# Nanobody substitutions against an HTH luxR-type domain-containing protein

The target is a bacterial HTH luxR-type domain-containing protein: MAMPGTSRTTDSPRGVRLTPTEVKVLSLIAQGHSSQEAADKMVVSKRTVDFHLANIYQKLQVNNRVQALRAATRLGLIPFEPFFGHGQGEA

The starting nanobody, numbered sequentially rather than by an antibody scheme: QLQLVESGGGLVQAGGSMRLSCAASGTISLYTMGWHRQAPGKQRELVAKILDQAAIYDDSVKGRFTISRDNTKNTVYLQMNSLKVEDTAVYYCAAGPVNSPRRWYWGQGTQVTVSS

Structure prediction before any mutation:
């Protein structure tokens, strides 16, 4: 089969899709930012970040941000280098 | 206990428009408000939800439906344009805390029927 560029998009098996906003939120969390810090960078409220996170959890069928990051990384839904292996945990 | 009452449903021709309203018995400013729908034989699915200025739409309605809220009237709206037969469903108003999706309050629903 030809290689028509990358097949890695925000789609995953079974059609799970993250919107550009959801990818941005999850990417900031993956960089170790808290919800408040992500909110500051996006110029929105913390409630708005948490609103998007709740939708991400629903789409990925997970219950928290650690599970969401794991699922999104496994499914290729975020452009993310593994960062958590260096002991930088944040709430 | 927050109570939600939907209105505005009915019969409409394909291509038409309809506006649903949901009146809440109390203050809604701190809740995520949403519209879900359930077609016969299908699971209830999210149509749209709104918190403060942020709205999320199901892909099937994006660009055609608009959710809005009026916190002073404790009312949430769903403006539905360019209606399709597949939009036929019972539409439910819902309200819930951001971090507790399992604890949403639900209305009894209003039927929307789109005829070709």
């Amino acid at each position: 089969m030809a290689m028509p560029g990358t097949s890695r998009t925000t789609d995953s098996p079974r059609g799970v899709r993250l919107t550009p906003t959801e990818v941005k939120v999850l990417s900031l969390i993956a960089q170790g930012h808290s919800s408040q810090e992500a909110a500051d960078k996006m110029v929105v409220s913390k409630r708005t970040v948490d609103f998007h996170l709740a939708n991400i959890y629903q789409k990925l069928q997970v219950n928290n941000r650690v599970q969401a990051l794991r699922a999104a990384t496994r499914l290729g839904l975020i452009p993310f280098e593994p960062f958590f292996g260096h002991g930088q945990g944040e709430a | 206990q927050l109570q939600l009452v939907e209105s505005g449903g009915g019969l409409v021709q394909a291509g038409g428009s309809m506006r649903l309203s949901c009146a809440a018995s109390g203050t809604i400013s701190l809740y995520t408000m949403g519209w879900h729908r359930q077609a016969p034989g299908k699971q209830r699915e999210l149509v749209a939800k709104i918190l403060d200025q942020a709205a999320i739409y199901d892909d099937s309605v994006k660009g055609r439906f608009t959710i809005s809220r009026d916190n002073t009237k404790n009312t949430v709206y769903l403006q539905m344009n360019s209606l399709k037969v597949e939009d036929t469903a019972v539409y439910y108003c819902a309200a819930g805390p951001v971090n507790s999706p399992r604890r949403w309050y639900w209305g009894q629903g209003t039927q929307v029927t789109v005829s070709s």

All structures and binding effects described here are computed predictions, not measurements.

## 1. I50F

With I50F in CDR2, the nanobody is predicted to bind far worse than the starting design, our initial baseline. Its Ile50 only grazes the target's Phe51, yet with phenylalanine there the complex cannot be placed reliably. So little contact is at stake that the ring more likely disturbs the loop itself.

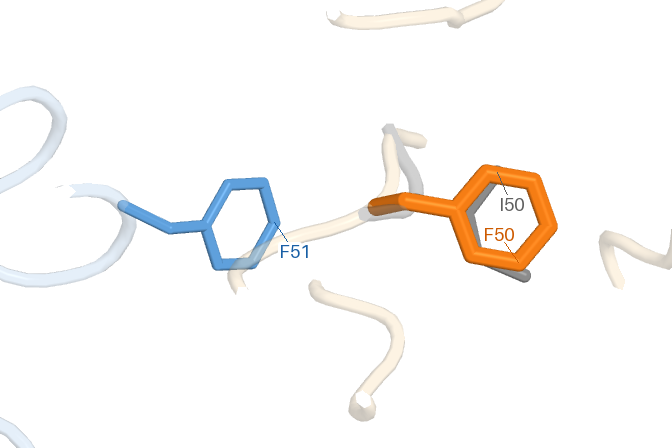
I50F overlaid on the baseline pose, with the old side chain in gray, the new one in orange and target Phe51 in blue. Here and below, any dashes link polar atoms that lie close in one sampled model; the text follows the consensus of the predictions, so the two can differ.

## 2. D52N

The modelled interface deteriorates sharply with D52N, also in CDR2. The binder's Asp52 forms a salt bridge with the target's Arg47, while the candidate has no dependable binding mode. Asparagine is about the same size but neutral, which suggests that the charge matters.

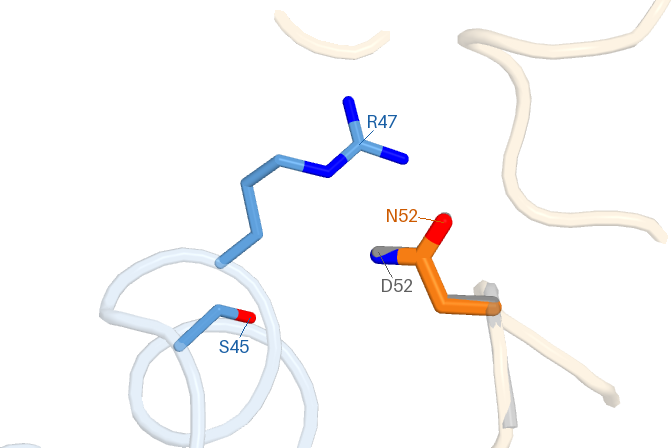
D52N overlaid on the baseline pose, beside target Ser45 and Arg47.

## 3. K49Y

K49Y makes predicted binding much worse. In CDR2, Lys49 lies against the target's Phe51 and Asn55 and hydrogen-bonds to the latter. Tyrosine leaves the docking uncertain, perhaps because a rigid ring cannot reproduce the reach of a flexible chain with a polar tip.

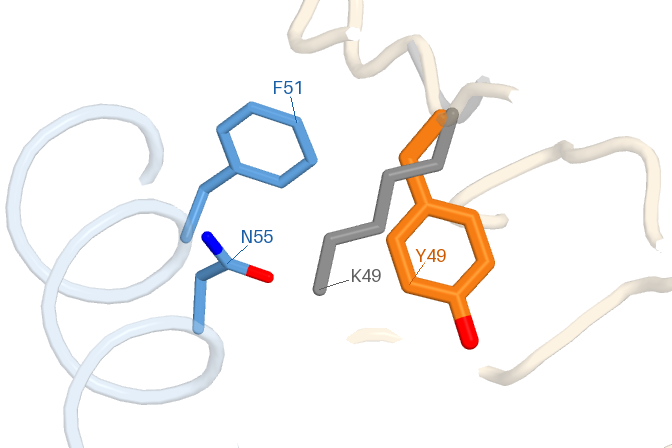
K49Y superimposed on the baseline, with target Phe51 and Asn55.

## 4. L51E

The L51E candidate is predicted to bind far worse. The binder's Leu51, in CDR2, rests against the target's Arg47 and Phe51. Glutamate might seem a good partner for that arginine, but no convincing complex emerges, so nonpolar packing is probably worth more here than an added charge.

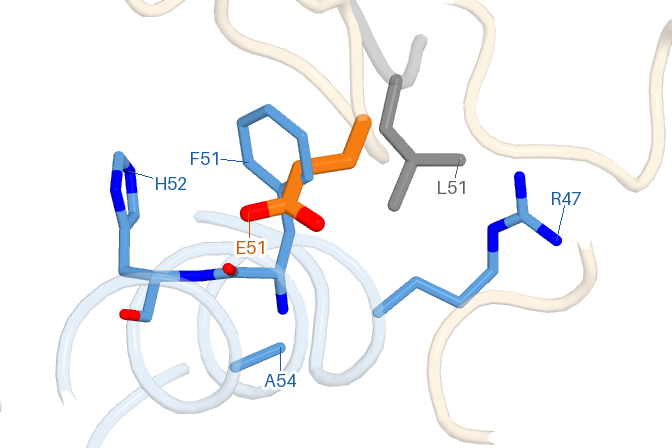
L51E overlaid on the baseline pose, near target Arg47, Phe51, His52 and Ala54.

## 5. I56M

With I56M, the modelled interface deteriorates. Ile56 of CDR2 packs against three target helix residues, Phe51, His52 and Asn55, whereas the methionine candidate's placement is uncertain. Methionine stays hydrophobic but is unbranched and more flexible, so it may fill this spot less snugly.

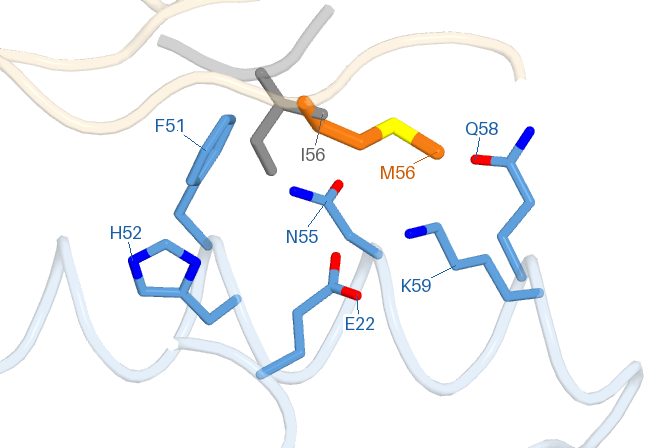
I56M among target residues including Phe51, His52 and Asn55.

## 6. L51D

Predicted binding is much worse after L51D. Leucine's packing against the target's Arg47 and Phe51 gives way to a complex with no trustworthy geometry. Shortening the acid relative to glutamate brings no rescue, consistent with a need for hydrocarbon surface.

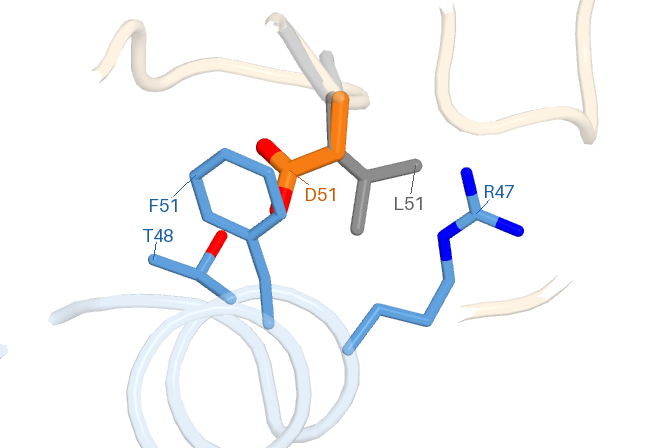
L51D superimposed on the baseline, with target Arg47, Thr48 and Phe51.

## 7. L51N

L51N causes a large deterioration of the modelled interface. Asparagine is neutral and roughly leucine-shaped, yet the candidate finds no reliable seat on the target's Arg47 and Phe51. Polarity, even without charge, appears unwelcome at this binder position.

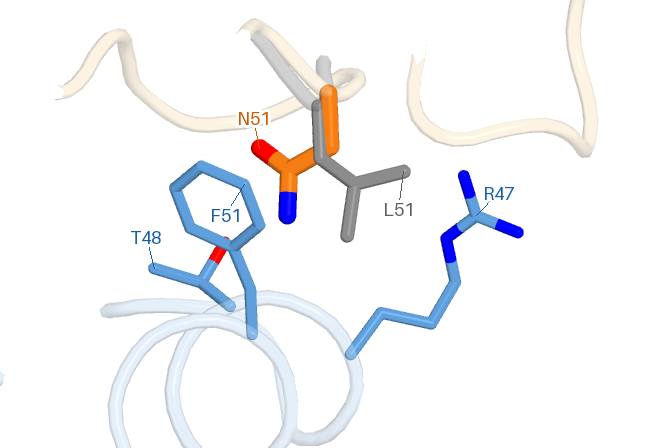
L51N overlaid on the baseline pose, facing target Arg47, Thr48 and Phe51.

## 8. L51F

Carrying L51F, the nanobody is predicted to bind far worse. A ring could in principle stack on the target's Arg47 or Phe51, both leucine's partners, but the resulting pose is doubtful. Hydrophobicity alone seems insufficient, and size and shape probably count too.

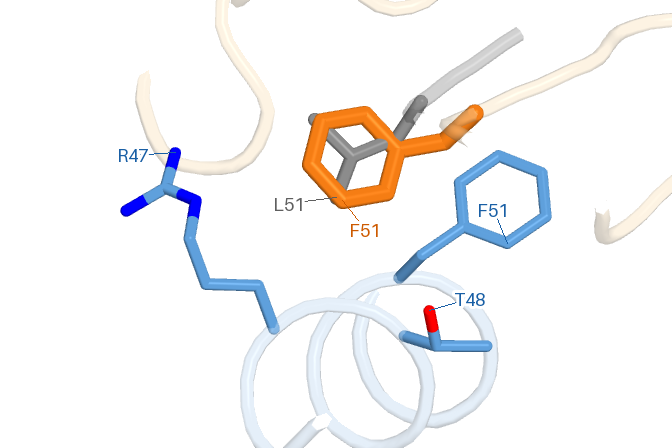
L51F with target Arg47, Thr48 and Phe51.

## 9. I56N

The modelled interface deteriorates severely with I56N. Where isoleucine covers the target's Phe51, His52 and Asn55, asparagine supports no well-defined arrangement. The penalty is larger than for methionine, plausibly because both the shape and the nonpolar character change.

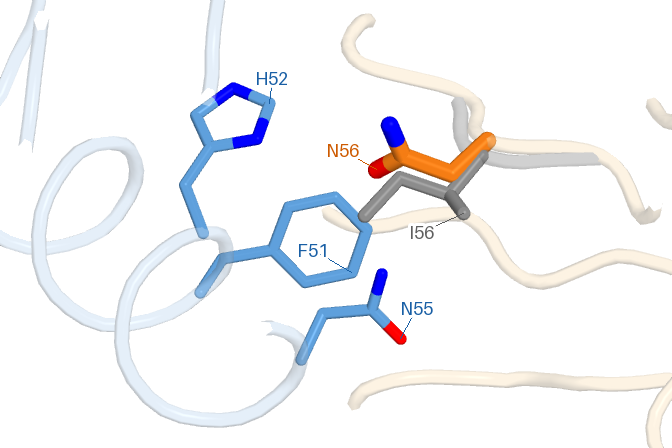
I56N superimposed on the baseline, near target Phe51, His52 and Asn55.

## 10. L51P

L51P gives much worse predicted binding. The candidate cannot be docked with any assurance. Proline lacks leucine's reach toward the target's Arg47 and Phe51, and it also restricts the backbone, so it could distort CDR2 immediately before the salt-bridging Asp52.

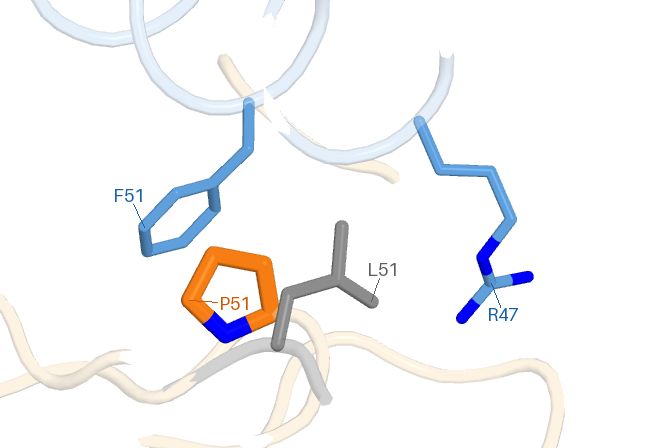
L51P overlaid on the baseline pose, beside target Arg47 and Phe51.

## 11. D52T

The D52T candidate is predicted to bind far worse. Threonine cannot replace aspartate's salt bridge to the target's Arg47, and the binding mode becomes uncertain. As with asparagine, the missing negative charge is the simplest explanation. The starting design is still the baseline.

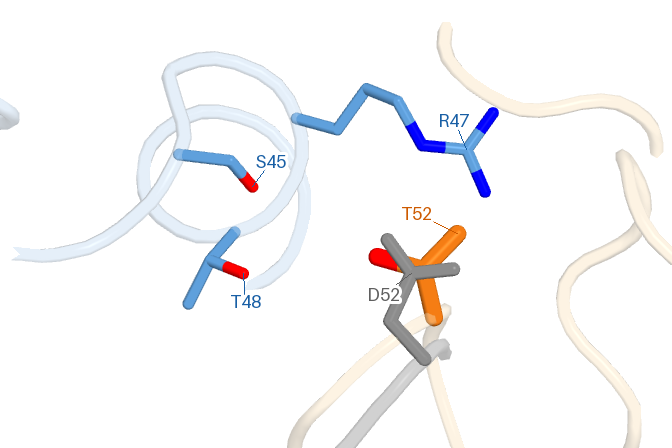
D52T superimposed on the baseline, with target Ser45, Arg47 and Thr48.

## 12. A55T

With A55T in CDR2, the modelled interface improves, and this candidate becomes the baseline. Alanine and threonine both merely brush the target's Phe51, so the contacts do not explain the gain. Threonine favors extended backbones and might steady the stretch between the binder's Ala54 and Ile56, which both pack against that ring.

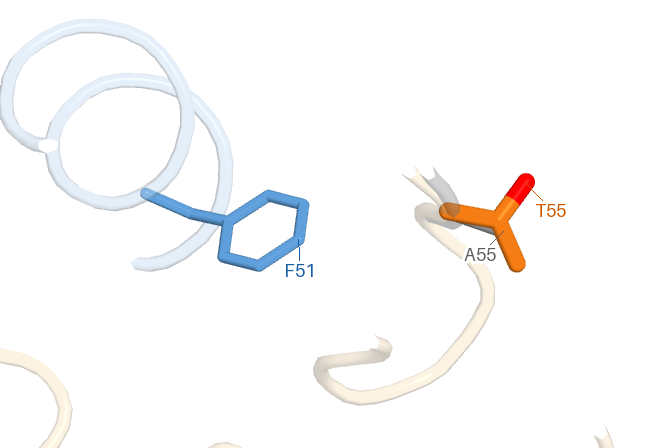
A55T near target Phe51.

## 13. I50F

Applied to the baseline carrying A55T, I50F again makes predicted binding far worse. Isoleucine's marginal contact with the target's Phe51 is exchanged for an unreliable pose. The binder's new Thr55 evidently does not make the ring acceptable.

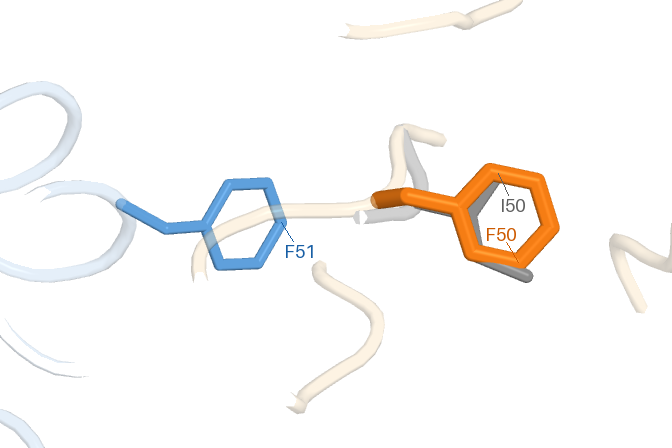
I50F overlaid on the baseline pose, next to target Phe51.

## 14. I50T

The I50T candidate is predicted to bind better, so I50T joins A55T in the baseline. Like isoleucine, threonine hardly reaches the target's Phe51, and no new contact accounts for the result. It keeps isoleucine's branching near the backbone while being smaller and more polar, which may suit the loop's own structure.

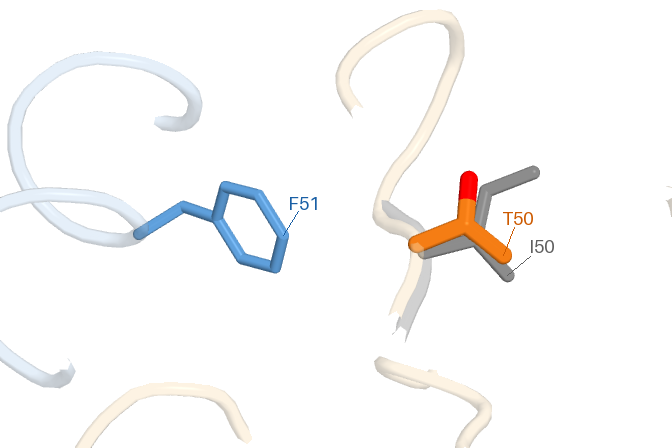
I50T beside target Phe51.

## 15. D52T

When D52T is added to the baseline with both threonine substitutions, the modelled interface deteriorates sharply. Without the salt bridge from Asp52 to the target's Arg47, there is again no credible complex. The gains elsewhere in CDR2 apparently cannot compensate for losing this charge pair.

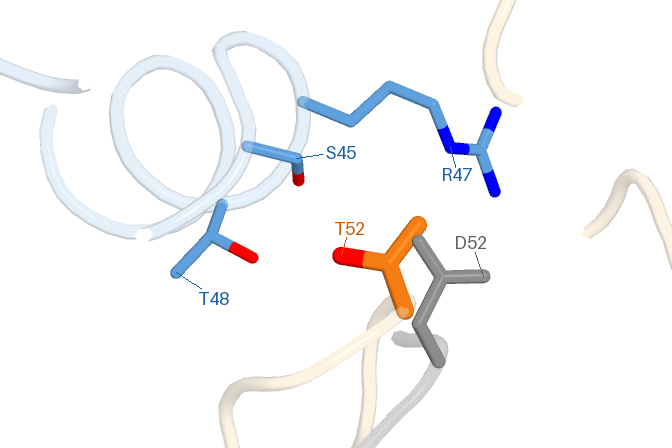
D52T overlaid on the baseline pose, near target Ser45, Arg47 and Thr48.

## 16. W104Q

W104Q, in CDR3, is predicted to bind worse and is not kept. Neither tryptophan nor glutamine touches the target consistently, so the effect looks indirect. The binder's Val98 loses the packing against target Phe51 that it has in the current baseline, while binder Ser29 gains a backbone hydrogen bond to target Arg47. Trp104 may help hold CDR3 in shape.

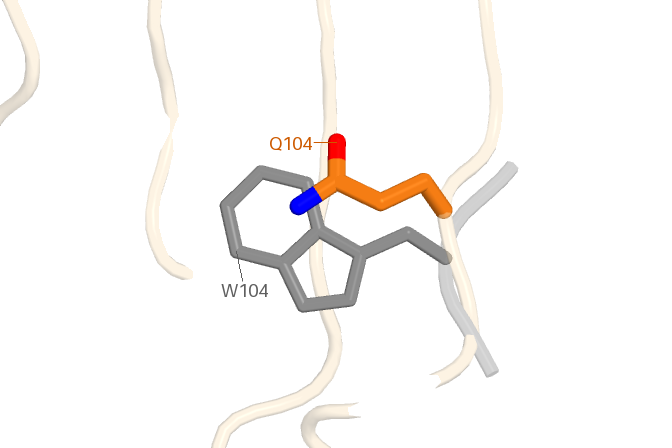
W104Q, with no target residue near enough to be drawn.

## 17. I56L

I56L leads to much worse predicted binding. Although leucine is an isomer of isoleucine, the fit against the target's Phe51, His52 and Asn55 is no longer dependable. Leucine, methionine and asparagine all lack isoleucine's branch at the beta carbon, suggesting that this exact shape matters.

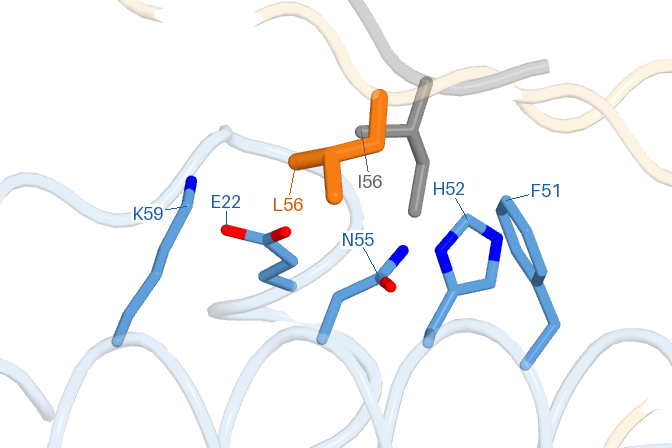
I56L among target residues including Phe51, His52 and Asn55.

## 18. L30D

The modelled interface improves with L30D in CDR1, and the substitution is carried forward. Leu30 only skims the target's Arg47, whereas Asp30 forms a salt bridge with it, joining the binder's Asp52.

Binder Ser29 also gains a backbone hydrogen bond to that arginine, and binder Val98 stops packing against target Phe51. The same shifts accompany the poorer W104Q candidate, so the new salt bridge is the likelier source of the gain.

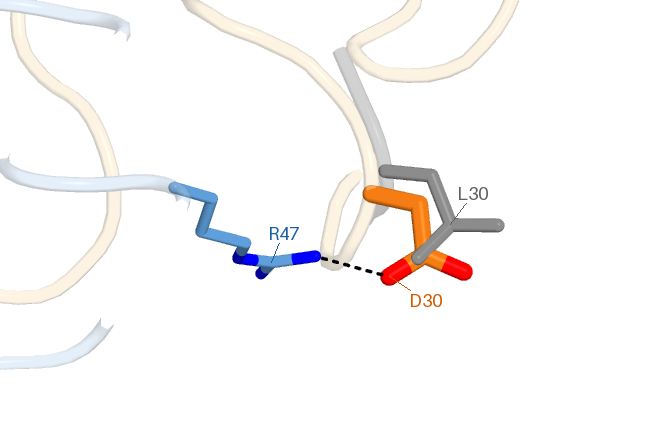
L30D with target Arg47.

## 19. T50Y

With T50Y, the nanobody is predicted to bind far worse, and the baseline keeps Thr50. Threonine's faint contact with the target's Phe51 gives way to an ill-defined complex. Tyrosine echoes phenylalanine here, supporting the idea that this position has no room for an aromatic ring.

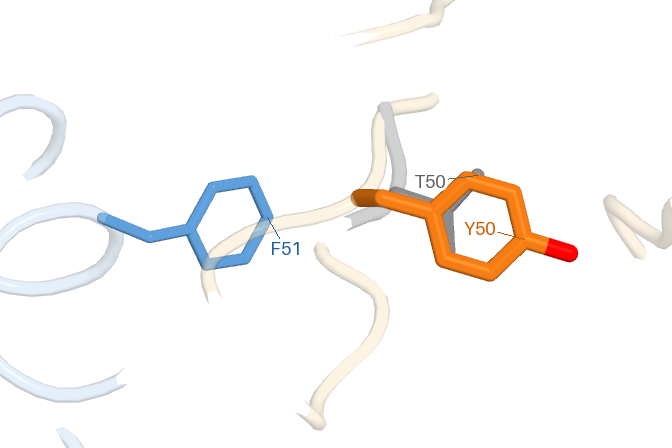
T50Y superimposed on the baseline, near target Phe51.

## The resulting design and what the target wants

The best design is candidate 18, which combines L30D, I50T and A55T. It is predicted to bind far better than the start, although confidence in its modelled interface is only moderate.

Its sequence: QLQLVESGGGLVQAGGSMRLSCAASGTISDYTMGWHRQAPGKQRELVAKTLDQATIYDDSVKGRFTISRDNTKNTVYLQMNSLKVEDTAVYYCAAGPVNSPRRWYWGQGTQVTVSS

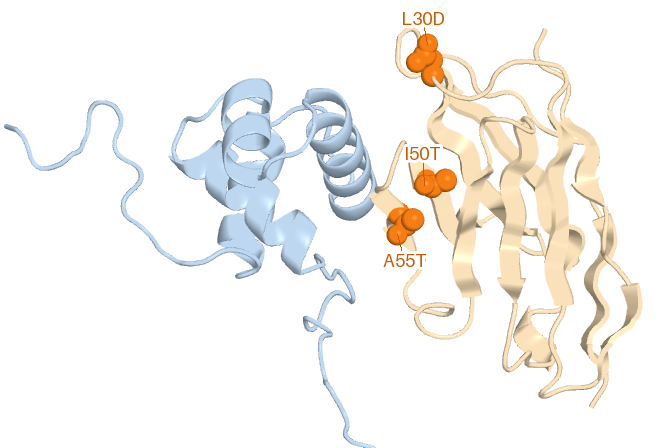
The whole final complex, with the target in pale blue, the binder in pale orange and side chains that differ from the start as orange spheres.

The predictions favor a binder that surrounds the target's Phe51 with close-fitting side chains. Thr32, Lys49, Leu51, Ala54 and Ile56 of the nanobody supply that packing, and Lys49 adds a hydrogen bond to target Asn55. Leucine at binder position 51 and isoleucine at 56 outperform every replacement tried, including hydrophobic ones.

They also favor acidic partners for the target's arginines. Binder Asp30 and Asp52 pair with Arg47, helped by a backbone hydrogen bond from binder Ser29. Binder Asp59, in the framework, pairs with target Arg17, although no candidate tests its importance. At binder positions 50 and 55, on the fringe of the contact, threonine is preferred.

On the binder, the predictions argue against aromatic rings at positions 49 to 51, polar residues or proline at 51, a neutral residue at 52, a differently shaped side chain at 56, and trading Trp104 for glutamine even though it makes no steady contact with the target.